# Substitutions in a minibinder against methyltransferase H

The starting design is a 65-residue minibinder modelled with two helices lying against bacterial ribosomal RNA large subunit methyltransferase H.

Starting sequence: QSARASRKALIAVVDQVMAEEDVKLKSRKIQALNALFRSGRLTEAAVAAALQQLDDDAEAERRRQ

Target sequence: MKFKIVTIGKIKESFISEGIQEYHSRINRYTRLDLFLIKEERMAKGVSEALILQKEGKRILEKVPHDGLWVALERQGQEMSSREHFDFLNNQVELGWKKIYYLIGGPLGLSPEVLNHSDRQLSLSRMTLTHEMSALFLMEQLYRYLNYTAGEKYHK

A model of the two together, with the target as the first chain:
Amino acid sequence: MKFKIVTIGKIKESFISEGIQEYHSRINRYTRLDLFLIKEERMAKGVSEALILQKEGKRILEKVPHDGLWVALERQGQEMSSREHFDFLNNQVELGWKKIYYLIGGPLGLSPEVLNHSDRQLSLSRMTLTHEMSALFLMEQLYRYLNYTAGEKYHK
Amino acid sequence: QSARASRKALIAVVDQVMAEEDVKLKSRKIQALNALFRSGRLTEAAVAAALQQLDDDAEAERRRQ
């Protein structure tokens, strides 16, 4: 299983970028993880939030491949324990999925079109998170999954 | 060095928060870290205080049930 994290916006804080790099290094011991940055749409005078979401959503739909499972991070999505998330991932592996795209929106979230195209909606919190913190928390969960899976095989 | 120590502290806190098995409490801990990050107050002391308060609140809620 290959993991791809797609974010709207840059990882600006060097402190957070270092944490992301640490988890990326740990994950790469087991599998490839890629982090893709999609340019955010700037708020301009007279431009509605709906138009910003539409433009950002169009970029996601155009740039993110359709050859894998799409998991949107959405505050109204399913909240999962670590065990529930691990069971979800194992089930997708058993179903034959080779790639998972985790989608993290900008400050306005993800467009309805992106959400409707997504195979699952996952919630890390019912309140809005920055894309930087979302990426960081998600990467810890993916590392924990891979480490748990490797430990399970070793002890069996 | 201090940068290496700061990264190690961040990793430890993220690991601690995401290890929480209570989904609702984990969500609140995630939000607390996010709020501290946004305010520029993501320090070991502020994190420890916030997580302790959330654990205390969750314990008080359980006693009322």
């Amino acid at each position: 299983m290959k993991f791809k994290i797609v974010t709207i916006g840059k990882i600006k804080e060097s402190f957070i970028s270092e944490g992301i790099q640490e988890y990326h290094s740990r994950i790469n011991r087991y599998t490839r993880l890629d982090l893709f940055l999609i340019k955010e749409e700037r708020m301009a005078k007279g431009v509605s939030e709906a138009l910003i979401l539409q433009k950002e959503g169009k970029r996601i739909l155009e740039k993110v491949p359709h050859d894998g499972l799409w998991v949107a991070l959405e505050r109204q999505g399913q909240e999962m324990s670590s065990r529930e998330h691990f069971d979800f991932l194992n089930n997708q592996v058993e179903l034959g999925w080779k790639k998972i795209y985790y989608l993290i929106g900008g400050p306005l979230g993800l467009s309805p079109e992106v959400l409707n195209h997504s195979d699952r909606q996952l919630s890390l919190s019912r309140m809005t998170l920055t894309h930087e913190m979302s990426a960081l928390f998600l990467m810890e969960q993916l590392y924990r999954y891979l480490n748990y899976t490797a430990g399970e095989k070793y002890h069996k | 060095q201090s940068a290496r120590a700061s990264r190690k502290a961040l990793i430890a806190v993220v690991d601690q928060v995401m290890a929480e098995e209570d989904v609702k409490l984990k969500s609140r801990k995630i939000q607390a870290l996010n709020a501290l990050f946004r305010s520029g107050r993501l320090t070991e002391a502020a994190v420890a205080a916030a997580l302790q308060q959330l654990d205390d609140d969750a314990e008080a809620e359980r006693r009322r049930q």

Binder helix 1 lays L10, I11, V14 and M18 across a surface that includes target F15, Y23, L136 and F137. Helix 2 adds nonpolar contacts through I30, L33 and F37, and hydrogen-bonds to the target loops around M80 and T128. All structures and outcomes here are computed, and none is confirmed by experiment.

## D15->H

Q: What does D15->H do in binder helix 1?

A: It is computed to be favorable, and this candidate becomes the current lead. Aspartate sits near the like charge of target E140. Histidine hydrogen-bonds to E140 and keeps the backbone hydrogen bond with target R144, so the gain likely comes from exchanging repulsion for attraction.

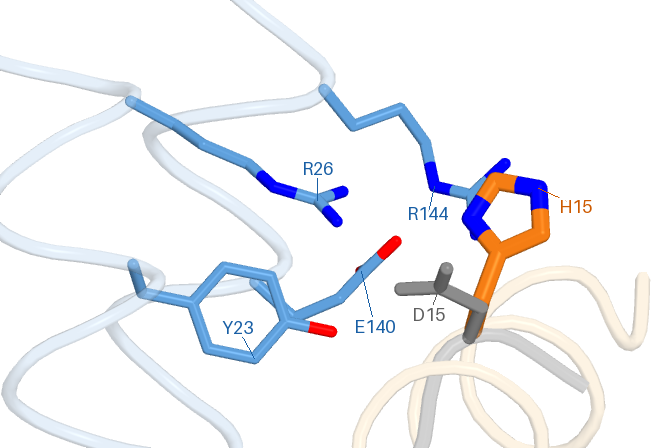
D15->H, with the old side chain in gray, the new one in orange and target Y23, R26, E140 and R144 in blue. In every panel, a dashed line is a polar contact in that particular model; the text goes by what most predictions agree on, which may be fewer bonds.

## I11->V

Q: How does I11->V fare in the same helix?

A: It is computed to be about neutral and is not kept. Valine loses contact with target G19 but still rests against target E22 and Y23, which apparently suffices.

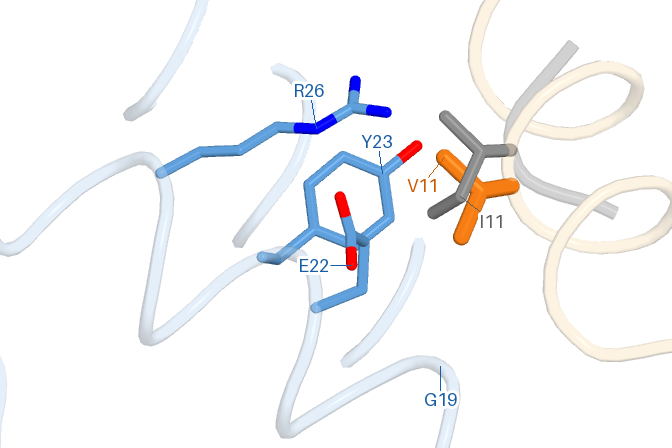
I11->V beside target G19, E22, Y23 and R26.

## S6->E, V23->P and K26->E

Q: What if S6->E, near the N-terminus, joins V23->P and K26->E in helix 2?

A: The set is strongly disfavored by the calculation. In the current lead, S6 has no lasting contact, V23 touches target E79, M80 and S81, and K26 hydrogen-bonds to the M80 backbone. The candidate cannot be placed reliably. A new negative charge near target E79 may contribute, but no substitution is tested alone.

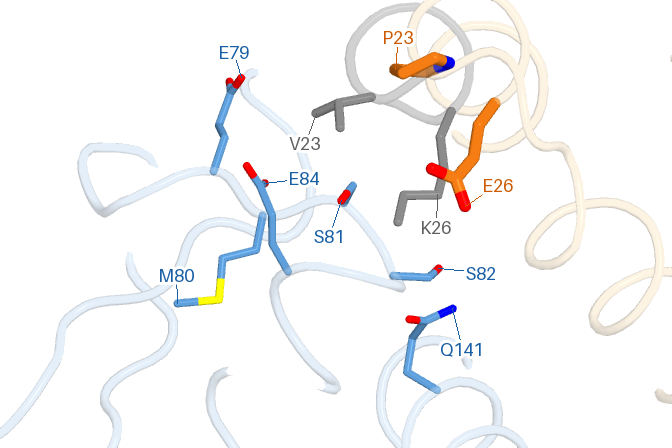
V23->P and K26->E near target E79, M80, S81 and E84.

## A3->M, I30->W and L42->F

Q: How do the loop substitutions A3->M and L42->F combine with I30->W in helix 2?

A: They are expected to hurt greatly. Beforehand, A3 grazes target E18, L42 meets target F15, and I30 nestles among target L124, L129 and F137. Afterward the binding mode is uncertain. Tryptophan may be too bulky for its site, though the other substitutions could also matter.

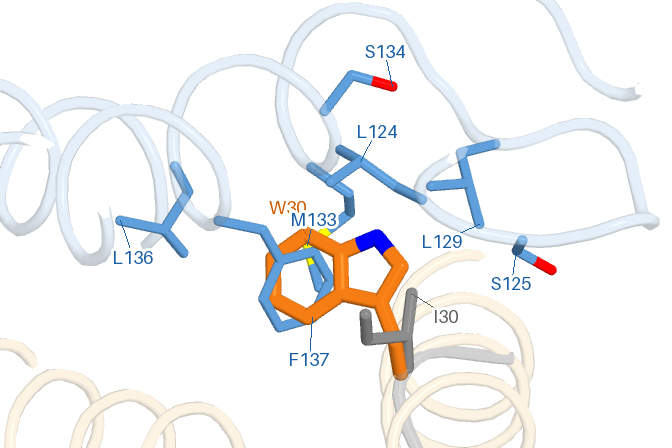
I30->W laid onto the earlier design's pose, with target L124, L129, M133 and F137.

## L33->M

Q: What is the effect of L33->M in helix 2?

A: It is computed to be highly unfavorable. Methionine keeps leucine's contact with target F137 and also reaches target M133, while binder H15 gains contacts too. These changes do not explain the loss.

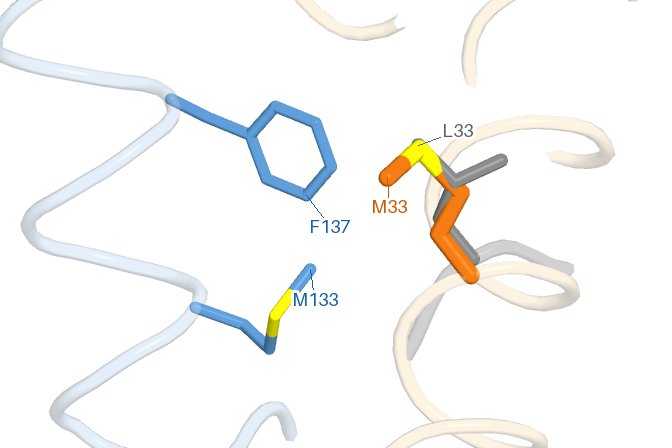
L33->M beside target M133 and F137.

## I11->S

Q: What happens with I11->S in helix 1?

A: The calculation strongly disfavors it. Isoleucine lies against target G19, E22 and Y23, whereas the serine candidate has no dependable placement. Since valine is tolerated, the position probably needs nonpolar bulk that small, polar serine lacks.

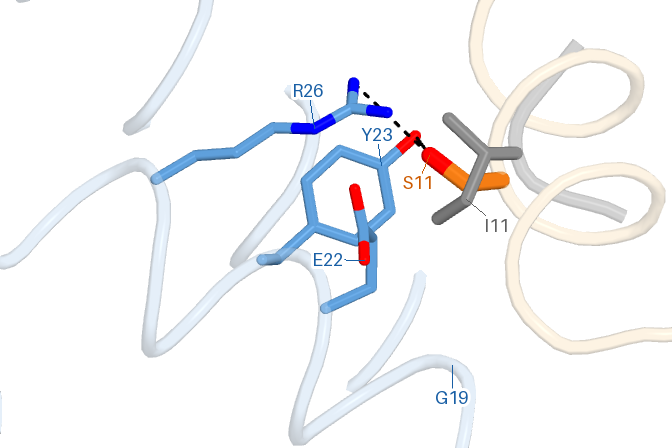
I11->S beside target G19, E22, Y23 and R26.

## S6->G, V23->L and K26->L

Q: What comes of S6->G together with V23->L and K26->L?

A: This combination is expected to hurt badly. G6 only brushes target F15, and neither leucine holds on to the target loop from E79 to S81. Binder I30 also loses target L124. Leucine's side chain cannot replace lysine's hydrogen bond, a plausible cause that this candidate does not isolate.

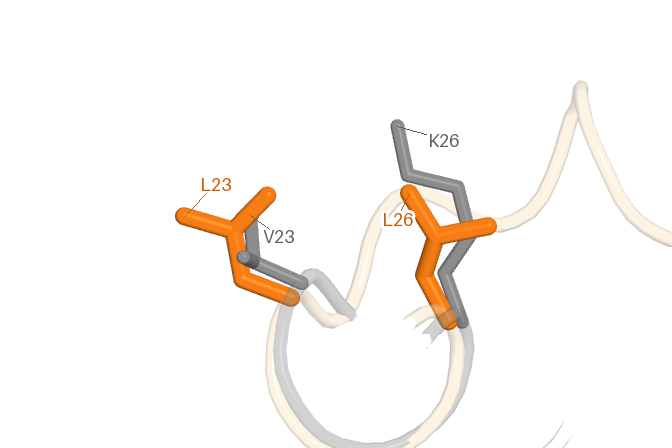
V23->L and K26->L, with the old binder laid onto the new pose and no target residue near enough to draw.

## S2->P, R4->L and F37->Y

Q: What about S2->P and R4->L in the N-terminal loop, with F37->Y in helix 2?

A: The set is favored by the calculation and joins H15 in the current lead. Position 2 makes no lasting contact either way, but L4 settles against target F15, where R4 had no steady partner. Y37 keeps phenylalanine's contacts with target I16, T130, E132 and M133 and adds a hydrogen bond to E132. Either new interaction could help, and their shares cannot be separated.

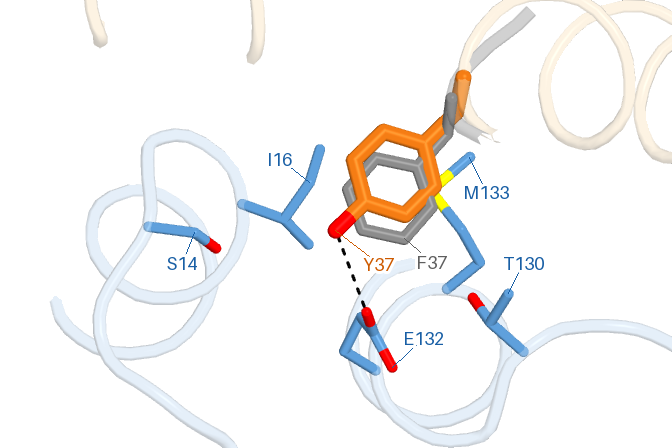
F37->Y among target I16, T130, E132 and M133.

## L10->V, V23->R and K26->Y

Q: How does L10->V in helix 1 fare alongside V23->R and K26->Y?

A: The candidate is computed to be very unfavorable. In the current lead, L10 touches target F15, I16 and L136, while V23 and K26 hold the loop around target M80. Altering both patches leaves no trustworthy pose, so the cause remains open.

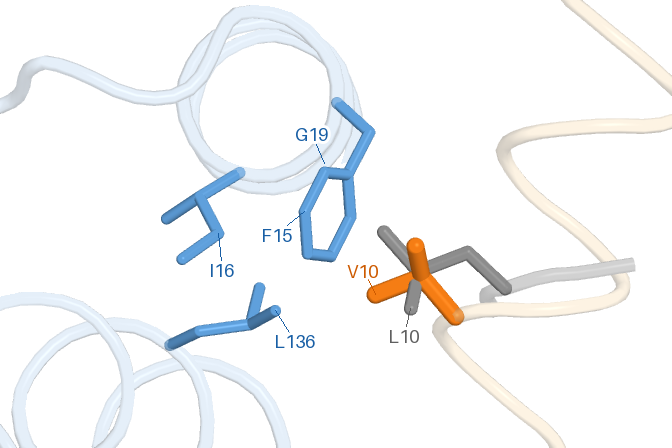
L10->V near target F15, I16, G19 and L136.

## L10->V, M18->R and Q31->L

Q: What if L10->V comes with M18->R in helix 1 and Q31->L in helix 2?

A: They are heavily disfavored by the calculation. M18 normally lies against target F137, E140 and Q141, and Q31 hydrogen-bonds to target S125. The candidate's position is unresolved. Shortening residue 10, putting a charge in a packed site and removing a polar group could each contribute.

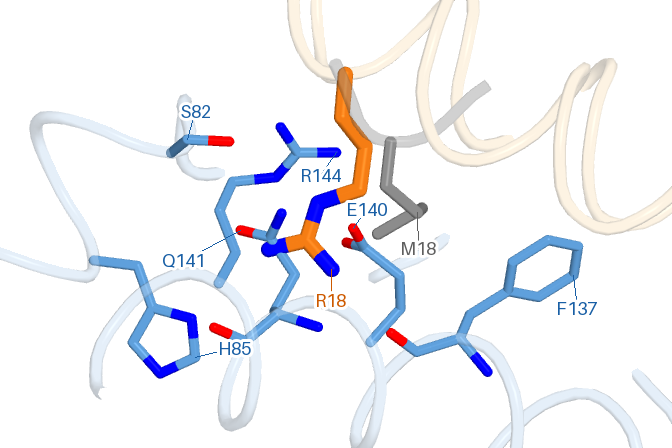
M18->R laid onto the earlier design's pose, with target S82, F137, E140, Q141 and R144.

## E21->M

Q: What does E21->M do in the loop between helices 1 and 2?

A: It is expected to hurt severely. Glutamate only skims target S81, yet with methionine the binder has no reliable placement. So slight a contact does not account for the result.

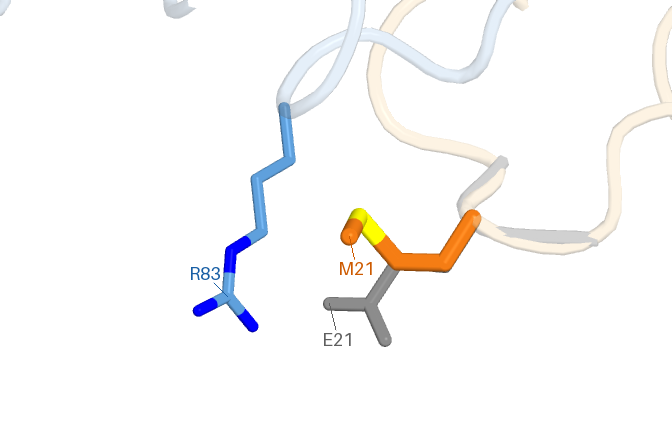
E21->M laid onto the earlier design's pose, near target R83.

## A5->I

Q: What is the effect of A5->I in the N-terminal loop?

A: It is expected to make little difference and is not carried forward. Unlike alanine, isoleucine reaches target F15, as does binder Y37 in this candidate. Binder L4 and L10 already touch that ring, so further coverage may add little.

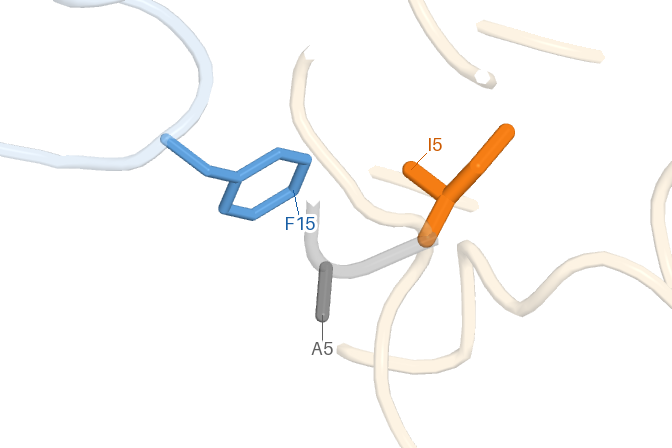
A5->I beside target F15.

## L33->V

Q: How does L33->V fare in helix 2?

A: The calculation disfavors it by a wide margin. The side chain trades target F137 for target F15, and hydrogen bonds from binder I11, H15 and N34 are lost, suggesting a shifted interface. With methionine also disfavored, the site seems to prefer leucine's particular shape.

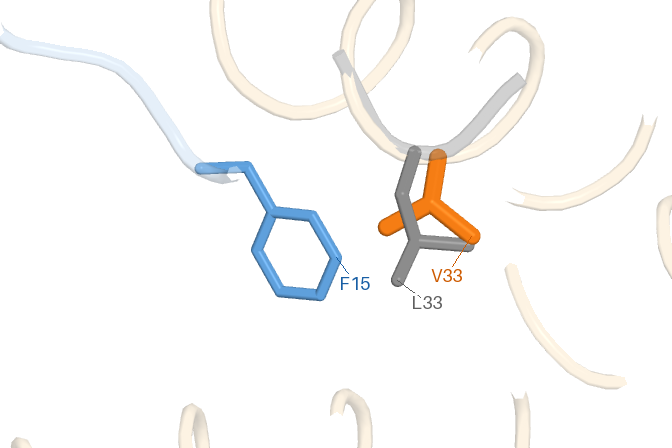
L33->V near target F15, with the old binder laid onto the new pose.

## I30->P

Q: What happens with I30->P in helix 2?

A: It is computed to be sharply unfavorable. Isoleucine fits against target L124, L129 and F137, while the proline candidate has no convincing pose. Proline lacks the backbone NH that helices rely on, so it may distort the helix as well as reduce packing.

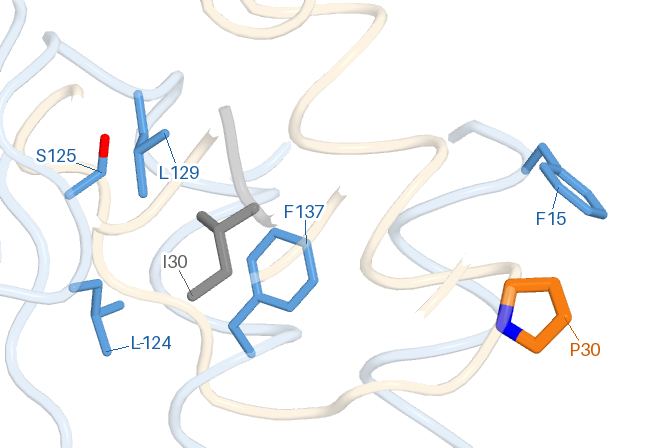
I30->P laid onto the earlier design's pose, with target L124, S125, L129 and F137.

## R7->G

Q: What does R7->G do in helix 1?

A: It is expected to hurt a great deal. Arginine lies along target E18 and E22 and forms a salt bridge with E22. With glycine the placement is uncertain, perhaps because those interactions vanish and the helix becomes more flexible.

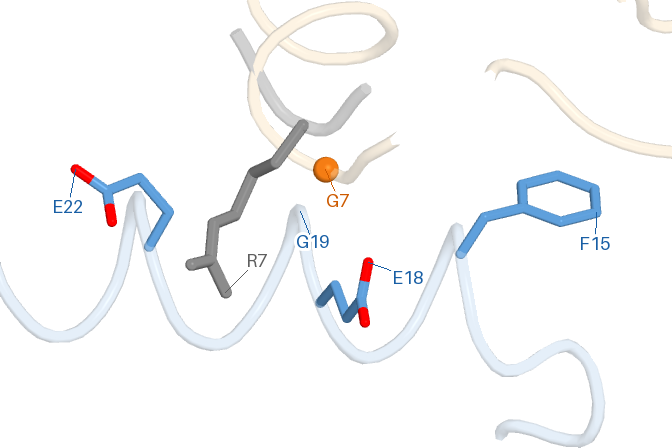
R7->G near target F15, E18, G19 and E22.

## N34->K

Q: What comes of N34->K in helix 2?

A: It is strongly disfavored by the calculation. Asparagine hydrogen-bonds to the backbone of target T128 and T130 and touches L129 between them. With lysine the binder sits differently, forming a salt bridge with target D119 and a hydrogen bond to the backbone of target G68. Lysine probably cannot reproduce the short amide's fit against the original loop.

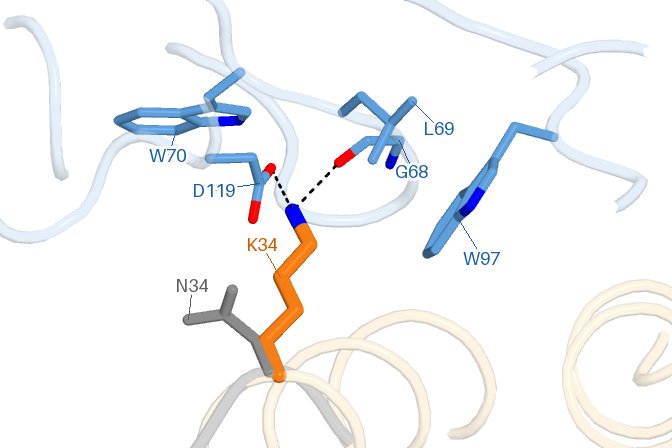
N34->K near target G68, W70 and D119, with the old binder laid onto the new pose.

## The final design and what this target wants

The best design overall carries S2->P, R4->L, D15->H and F37->Y. It is computed to be far more favorable than the start, and its interface is predicted with confidence.

Final sequence: QPALASRKALIAVVHQVMAEEDVKLKSRKIQALNALYRSGRLTEAAVAAALQQLDDDAEAERRRQ

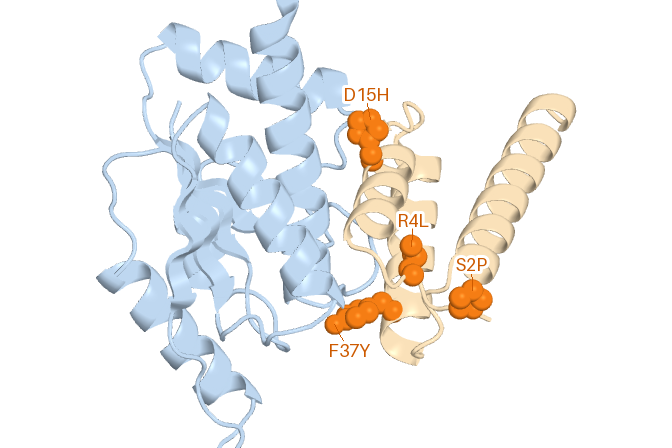
The final complex, with the target pale blue, the binder pale orange and side chains that differ from the start as orange spheres.

The predictions favor a nonpolar binder face of L10, I11, V14, M18, I30 and L33 over target F15, Y23, L129, L136 and F137. Position 11 accepts isoleucine or valine, while position 33 prefers leucine to methionine or valine.

Around that face they favor matched polar groups: binder R7 by target E22, binder H15 by target E140, and binder N34 on the target backbone at T128 and T130. Binder L4, K26 and Y37 also look useful, although their evidence comes only from combined substitutions.

They argue against aspartate at binder position 15, serine at 11, glycine at 7, proline at 30, lysine at 34 and, for unclear reasons, methionine at 21. In these predictions, preserving shape and complementing the target's polar groups appears to matter more than simply adding contacts.